The binder covers a largely helical patch on the target, an XRE family transcriptional regulator from Paenibacillus. This surface mixes charged side chains, most of them positive, with polar and small hydrophobic ones. The binder is a nanobody, numbered sequentially along its chain rather than by an antibody scheme. All structures and binding outcomes here are computed, and none comes from an assay.

Target sequence: MYFSRGRSLLKVRLKERGIKQAELARRTGISRQMISQYANNKSSMSVEVMKTISYVLGCHMEDLYQWERHNKE

Starting binder: QVQLQESGGGLVQAGGSLRLSCAASGSIADVELVGWYRQAPGKQREFVAISNGGLRVYAGSVKGRFTISRDNAKNTVYLQMNSLEPEDTAVYYCNVDKGGREYWGQGTQVTVSA

The predicted pose of the binder on its target:
């Protein structure tokens, strides 16, 4: 049994809080281009990026993805 | 391009119900992120409900009372609003995020009288 990252939930977490991607970029120091890629699931967030973003947004790291459970059997 | 048109607003007494509809001009079957927002006079537009994939998220003030849904065959997004309160009075807007681009309707007025 293992988990994979499913859909990025970054847009959802931003929209819930009324925070634009540019504002998140400013608060985290992550480029706007990379924030957009994470939001559209074009690049995966590292653990460090997930921690930084979840801290700024006031959510848990696992709230940034819709995790998918996979069973081997 | 997607054009959105809300309908179903109106005047209702507290405790009542309304169902808002948002008709899209093009297919929304491939759109993963749809939502409802509202704006009361003199306030900023605020999040009400979002549907993203199988996930539904609601603002705390409407959780348990409002339900977002969609009918892809009719290219329509819905907001069922139950147990309405005067504080729900606002213009309600639907929103679609398609291809990284946001599309908004022109809004429908909901007025809840005490």
């Amino acid at each position: 049994m293992y988990f994979s990252r499913g859909r990025s939930l970054l847009k959802v977490r931003l929209k819930e809080r009324g925070i634009k991607q540019a504002e998140l970029a400013r608060r985290t120091g992550i480029s706007r281009q990379m924030i957009s890629q994470y939001a559209n699931n074009k690049s995966s967030m590292s653990v460090e990026v997930m921690k930084t973003i979840s801290y700024v947004l006031g959510c848990h790291m696992e709230d940034l993805y819709q995790w998918e459970r996979h069973n081997k059997e | 391009q997607v054009q959105l048109q809300e309908s179903g607003g109106g005047l209702v007494q507290a405790g009542g119900s309304l169902r808002l509809s948002c008709a899209a001009s093009g297919s929304i079957a491939d759109v993963e992120l749809v939502g409802w927002y509202r704006q009361a006079p003199g306030k900023q537009r605020e999040f009400v409900a979002i549907s993203n994939g199988g996930l539904r998220v609601y603002a705390g003030s409407v959780k348990g009372r409002f339900t977002i849904s969609r009918d892809n065959a009719k290219n329509t997004v819905y907001l069922q609003m139950n147990s309405l309160e005067p504080e729900d009075t606002a213009v309600y807007y639907c929103n679609v995020d398609k291809g990284g681009r946001e599309y908004w309707g022109q809004g429908t007025q909901v007025t809840v009288s005490a």

In the starting model, the binder's Glu32, Asp97 and Glu102 form salt bridges with the target's Arg7, Lys11 and Lys15, respectively. Binder Leu33 lies against both lysines, while the CDR2 loop rests on the target's Leu9, Val12, Lys15 and Glu16. This design is the first lead, and each candidate is built on the current lead.

## Candidate 1

Gly53→Asp/Leu55→Met/Asn95→Met/Asp97→Trp likely makes the nanobody a far looser binder than the current lead. Originally, CDR2's Gly53 grazes the target's Arg7 and Leu55 rests on its Leu9, while in CDR3, Asn95 grazes target Lys15 and Asp97 pairs with target Lys11. The candidate has no reliable bound structure, so its contacts cannot be read. Losing the Asp97 charge may contribute, but no single substitution can be blamed.

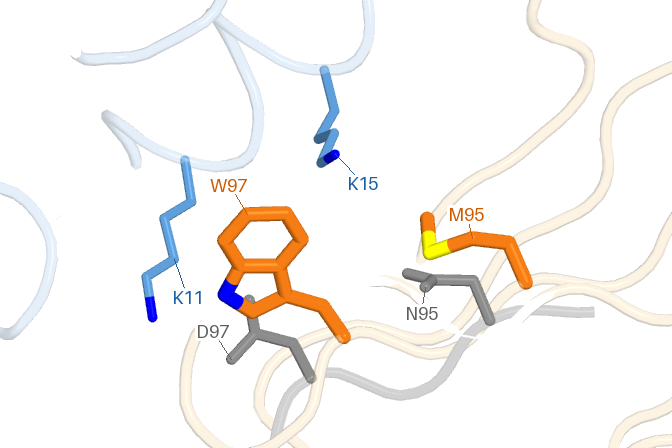
Asp97→Trp and Asn95→Met near target Lys11 and Lys15, with old side chains gray, new ones orange and target residues blue. Throughout, dashed lines are the polar contacts of just the one model drawn; the text goes by what most predictions agree on, which may be fewer bonds.

## Candidate 2

Against the current lead, Gly100→Asn comes out better in the prediction. The CDR3 glycine only brushes the target's Lys11 and Asn40, whereas asparagine hydrogen bonds to its Ser36. A short polar side chain appears to suit this polar corner. The substitution is carried forward.

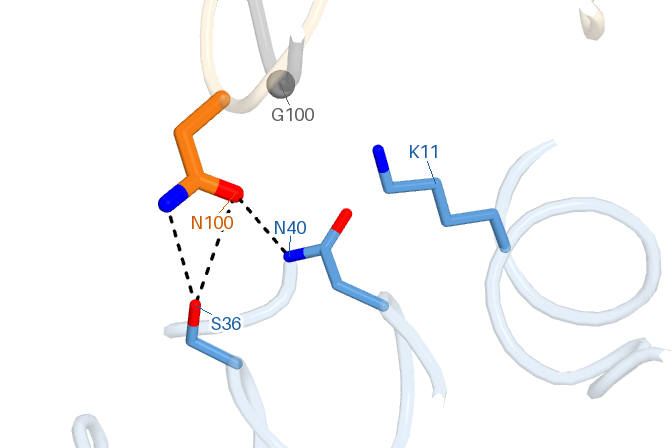
Gly100→Asn beside target Lys11, Ser36 and Asn40.

## Candidate 3

The Val57→Phe substitution is predicted to enhance affinity. In CDR2, valine lies against the target's charged Glu16, but phenylalanine settles on its hydrophobic Leu9 and Val12. Binder Leu55 meanwhile moves from target Leu9 to Gln66. Covering nonpolar surface with a ring plausibly explains the gain, and Phe57 joins the lead.

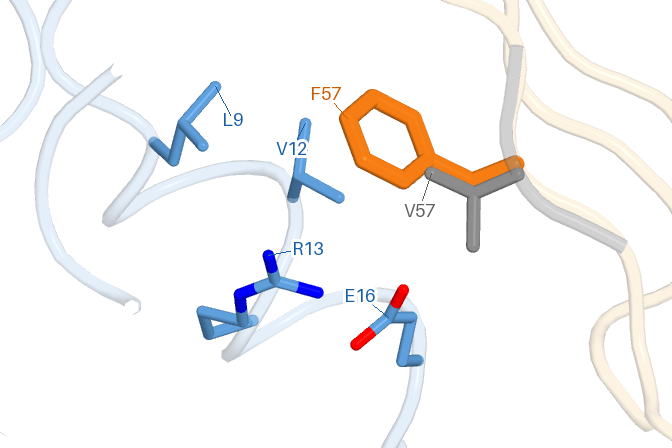
Val57→Phe among target Leu9, Val12, Arg13 and Glu16.

## Candidate 4

Phe57→Arg likely loosens binding greatly relative to the current lead. Arginine gains a salt bridge with the target's Glu16, but it leaves Leu9 and Val12 and approaches the like-charged Arg13. Binder Leu55 returns to target Leu9. The new ion pair apparently cannot pay for the repulsion and lost packing, so Phe57 stays.

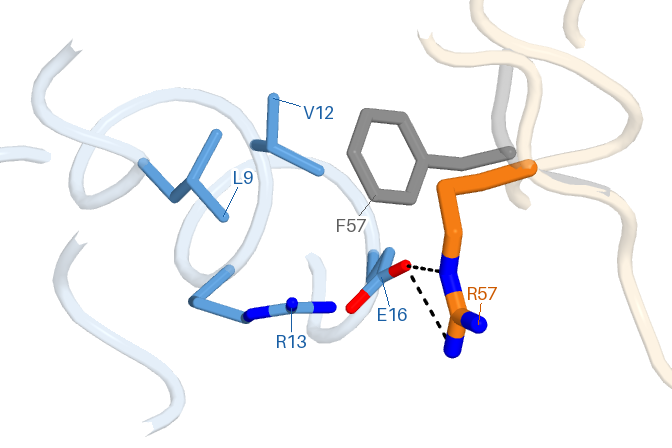
Phe57→Arg with target Leu9, Val12, Arg13 and Glu16.

## Candidate 5

With Phe57→Ile, the computed result is worse than the current lead. Like valine, isoleucine sits against the target's Glu16 instead of Leu9 and Val12. Binder Leu55 again falls back to target Leu9, and Asn100 loses its bond to target Ser36. Hydrophobicity alone seems insufficient here without the reach and shape of the ring.

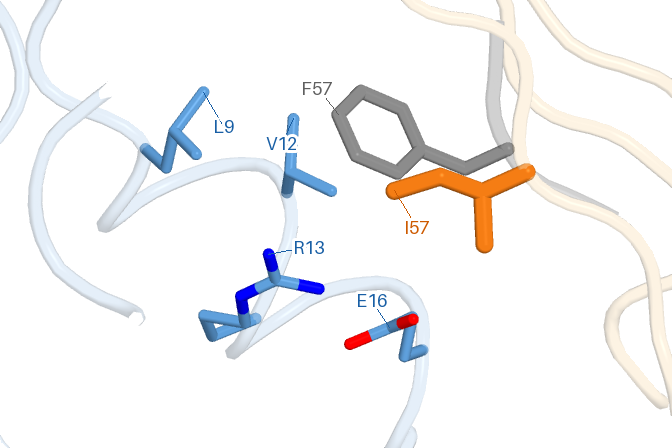
Phe57→Ile near target Leu9, Val12, Arg13 and Glu16.

## Candidate 6

The Asp30→Ser/Glu32→Asp pair in CDR1 is predicted to be roughly neutral for affinity. Position 30 makes no lasting contact in either form, and the shorter Asp32 keeps the salt bridge to the target's Arg7. Binder Ile50 slips off target Lys15 without evident net cost. Either acid appears to serve at position 32, and the lead is unchanged.

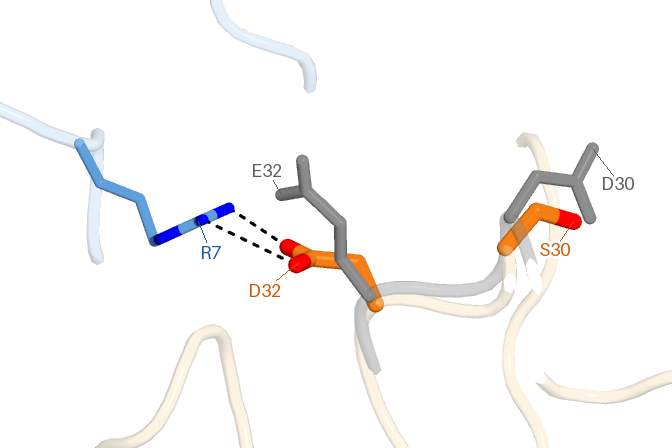
Glu32→Asp and Asp30→Ser, shown with target Arg7.

## Candidate 7

Glu102→Gly likely gives a looser binder than the current lead. This CDR3 glutamate forms salt bridges with the target's Lys15 and Lys20, which glycine cannot replace. Binder Asp97 also stops packing on target Lys11, and Asn100 loses its bond to target Ser36. The acid is kept, and it may steady the loop as well as supply charge.

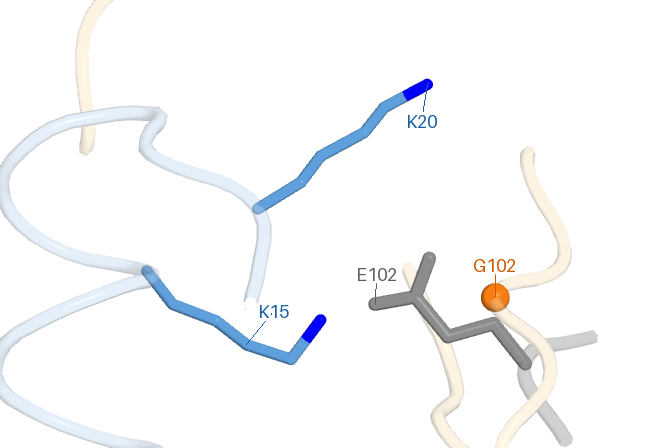
Glu102→Gly facing target Lys15 and Lys20.

## Candidate 8

Compared with the current lead, Asn52→Tyr/Gly53→Tyr is modelled as better. In CDR2, Asn52 rests only on the target's Val12, whereas Tyr52 spreads across Arg7, Leu9 and Val12. Tyr53 packs against that same arginine, which glycine only skims. Aromatic rings suit both hydrophobic side chains and the flat, charged end of arginine.

Elsewhere, binder Glu32 switches its salt bridge from target Arg7 to Lys11, Asp97 lets go of that lysine, and framework Tyr37 hydrogen bonds to the backbone of target Lys15. Both new tyrosines are carried forward, though this comparison cannot divide the credit.

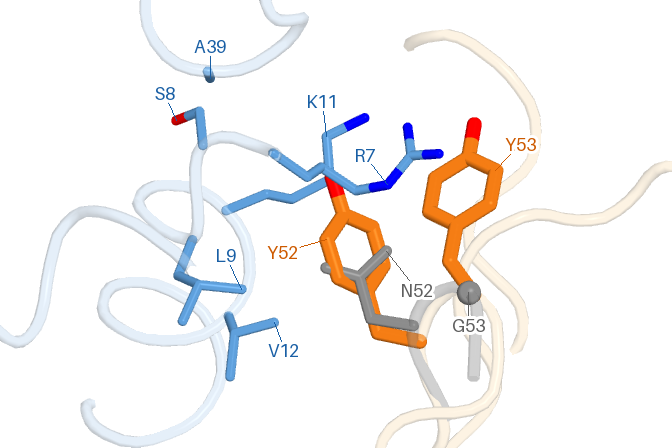
Asn52→Tyr and Gly53→Tyr around target Arg7, Leu9, Lys11 and Val12.

## Candidate 9

The Tyr52→Val substitution is predicted to reduce affinity sharply. Valine scarcely reaches the target's Val12 and leaves Arg7 and Leu9 altogether. Binder Tyr53 gains a hydrogen bond to target Asn41 and Asp97 replaces Glu32 on target Lys11, but the Tyr37 bond disappears. This single change suggests that the broad coverage of Tyr52 matters greatly, and the tyrosine stays.

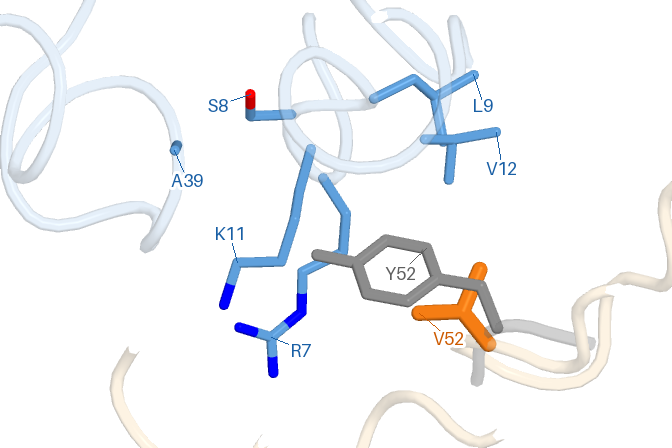
Tyr52→Val beside target Arg7, Leu9 and Val12.

## Candidate 10

Asp30→Gly likely leaves binding neither tighter nor looser than in the current lead. Neither residue has a steady contact with the target, which fits an indifferent position in CDR1. The lead keeps Asp30.

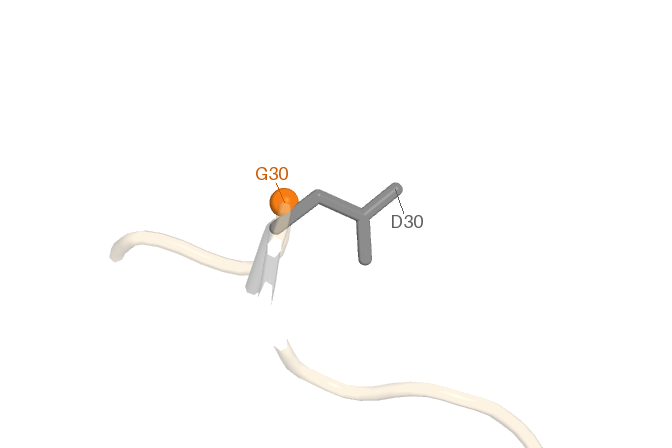
Asp30→Gly, with no target residue near enough to be drawn.

## Candidate 11

Phe57→Ile, now tried alongside Tyr52 and Tyr53, is computed to be worse than the current lead. Isoleucine only grazes the target's Val12, Arg13 and Glu16, where phenylalanine packs on Leu9 and Val12. Binder Asp97 regains target Lys11, but Leu55 loses target Gln66. The nearby tyrosines apparently do not make Phe57 redundant.

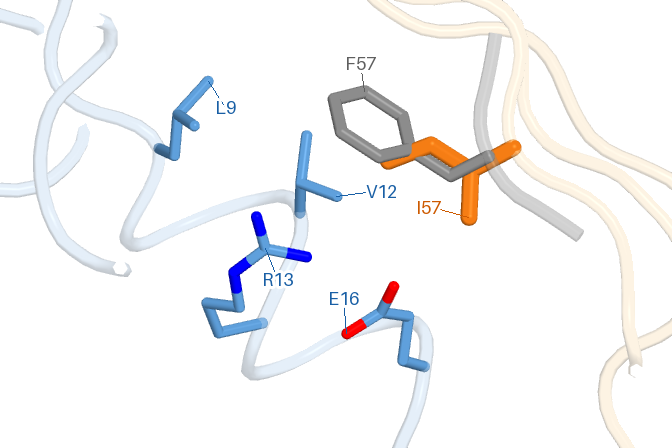
Phe57→Ile among target Leu9, Val12, Arg13 and Glu16.

## Candidate 12

The Leu33→Val/Asn95→Tyr pair is expected to reduce affinity. Shortening the CDR1 leucine keeps contact with the target's Lys15 but gives up Lys11. Tyr95 preserves the hydrogen bond that Asn95 now makes to target Lys15 and adds packing there. Poorer coverage of Lys11 could explain the decline, although the substitutions are not tested separately. Neither is kept.

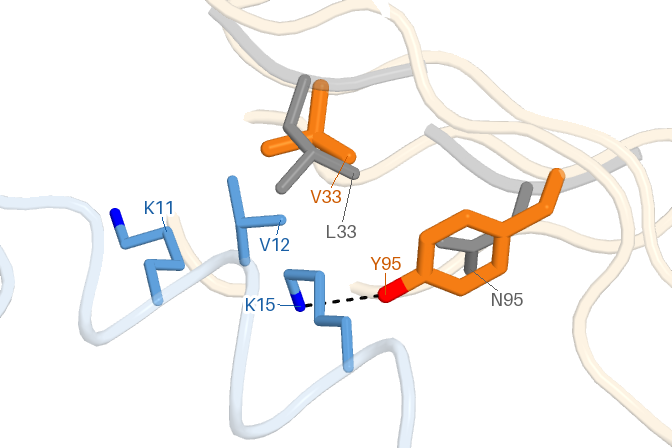
Leu33→Val and Asn95→Tyr near target Lys11, Val12 and Lys15.

## Candidate 13

Leu33→Tyr/Tyr53→Ser/Leu55→Thr/Phe57→Trp likely produces a much looser binder than the current lead. Tyr33 still lies on the target's Lys11 and Lys15, and Trp57 on its Leu9 and Val12. Ser53 adds a hydrogen bond to target Arg7, while Thr55 trades packing for a hydrogen bond at target Gln66.

Binder Glu32 returns to target Arg7, Asp97 takes over target Lys11, and Asn95 loses its bond to target Lys15. These contacts do not explain so large a drop, and the whole set is discarded.

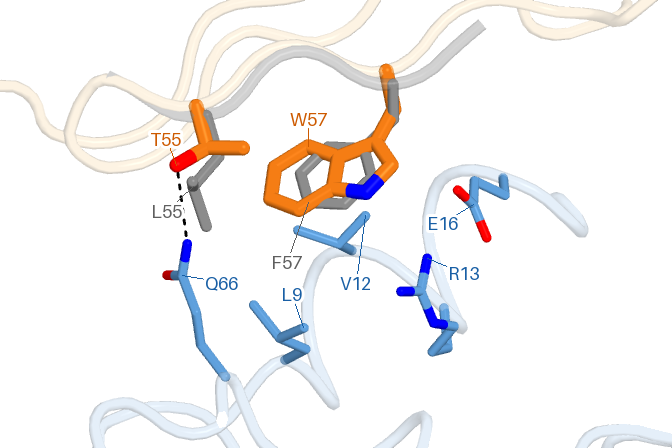
Phe57→Trp and Leu55→Thr with target Leu9, Val12 and Gln66.

## Candidate 14

Set against the current lead, Phe57→Val is predicted to be worse. Valine again leaves the target's Leu9 and Val12 for Glu16, and binder Leu55 shifts from target Gln66 to Leu9. Asp97 replaces Glu32 on target Lys11, and Asn95 loses its hydrogen bond. As with isoleucine, a small branched side chain seems a poor stand-in for the ring.

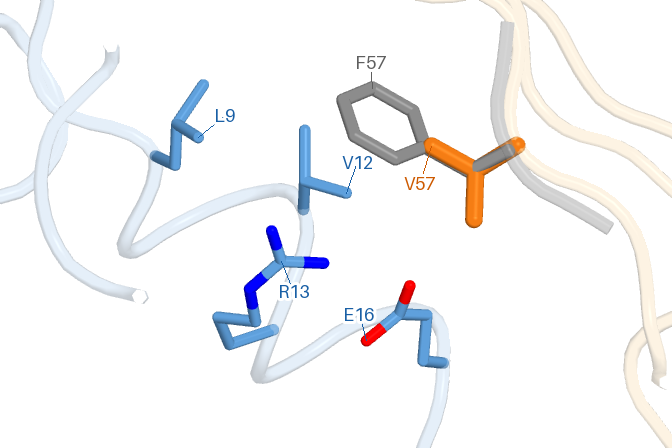
Phe57→Val beside target Leu9, Val12, Arg13 and Glu16.

## Candidate 15

The Asp30→Gly/Glu32→Asp/Lys98→Ile/Asn100→Asp combination is predicted to enhance affinity. Asn100 by now only brushes the target's Ser36 and Asn40, whereas Asp100 hydrogen bonds to both and to Gln21. A carboxylate is a good acceptor for such hydroxyl and amide donors. Binder Asp32 keeps the salt bridge to target Lys11, and the Gly99 backbone gains a hydrogen bond to that lysine.

Positions 30 and 98 make no steady contact before or after. Asp100 is a plausible contributor, but removing a binder lysine near a positive surface could also help. All four substitutions enter the lead.

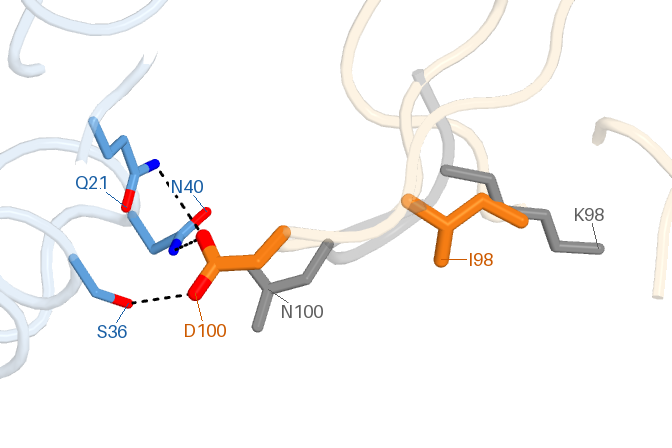
Asn100→Asp and Lys98→Ile, shown with target Gln21, Ser36 and Asn40.

## Candidate 16

Tyr52→Ala/Tyr53→Asp/Phe57→Val/Asp100→Gly likely loosens binding severely relative to the current lead. Ala52 and Asp53 only skim the target's Arg7, where the tyrosines pack. Val57 retains target Val12 and adds Glu16, but Gly100 gives up the hydrogen bonds to target Gln21, Ser36 and Asn40. Binder Tyr37, Ile50 and Leu55 lose contacts too. The decline fits a weakening of both CDR2 and CDR3, with no single cause isolated, and the lead stands.

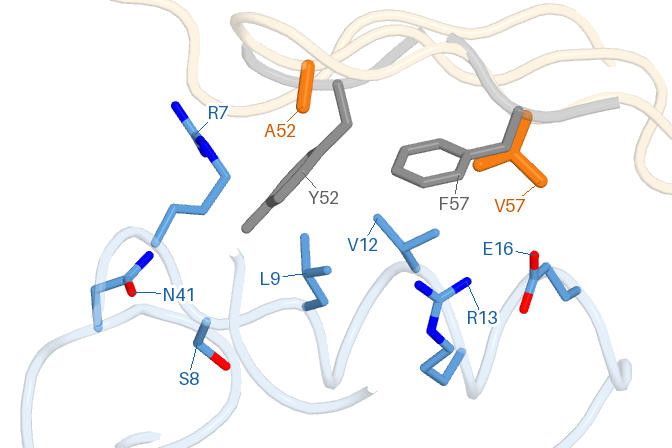
Tyr52→Ala and Phe57→Val near target Arg7, Leu9, Val12 and Glu16.

## Candidate 17

For Asp100→Leu, the modelled outcome is worse than the current lead. Leucine cannot hydrogen bond through its side chain to the target's Gln21, Ser36 or Asn40, and it finds no stable contact instead. The bond from binder Gly99 to target Lys11 also goes. This supports a preference for polarity at position 100, and Asp100 stays.

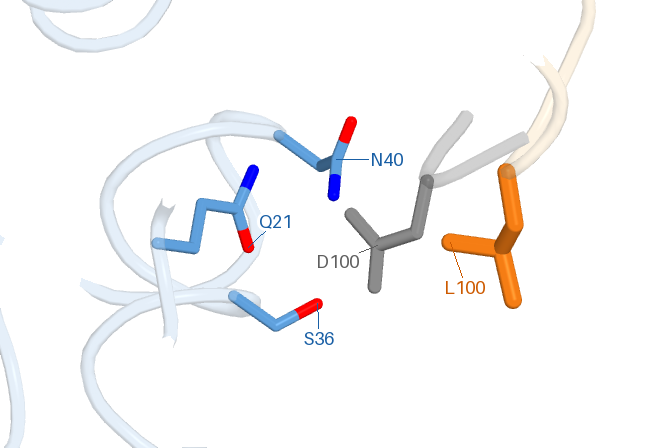
Asp100→Leu facing target Gln21, Ser36 and Asn40.

## The resulting design

Candidate 15 is the best overall, with a confidently modelled interface and far better predicted binding than the start. It carries Asp30→Gly/Glu32→Asp/Asn52→Tyr/Gly53→Tyr/Val57→Phe/Lys98→Ile/Gly100→Asp.

Final binder: QVQLQESGGGLVQAGGSLRLSCAASGSIAGVDLVGWYRQAPGKQREFVAISYYGLRFYAGSVKGRFTISRDNAKNTVYLQMNSLEPEDTAVYYCNVDIGDREYWGQGTQVTVSA

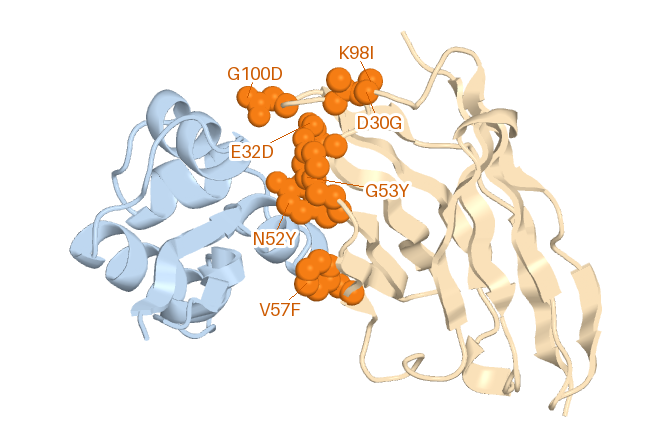
The whole final complex, with the target pale blue, the binder pale orange and side chains that differ from the start as orange spheres.

## What the target wants

The predictions favor an aromatic CDR2 over the target's Arg7, Leu9 and Val12. Tyr52 spans that patch, Tyr53 lies against the arginine, and Phe57 covers the valine. The evidence is clearest at positions 52 and 57, where single substitutions test the rings.

They also favor acids facing the target's lysines: Asp or Glu at binder position 32 for Lys11, and Glu102 for Lys15, which Asp97 also pairs with in the final model. Binder Leu33 packs against both lysines, while Tyr37 and Asn95 hydrogen bond to target Lys15. Position 100 suits a short polar side chain, with aspartate engaging the target's Gln21, Ser36 and Asn40. Position 30 appears tolerant.

The models argue against small aliphatic residues at 52 or 57, arginine at 57 beside the target's Arg13, leucine at 100, and removing the acid at 102.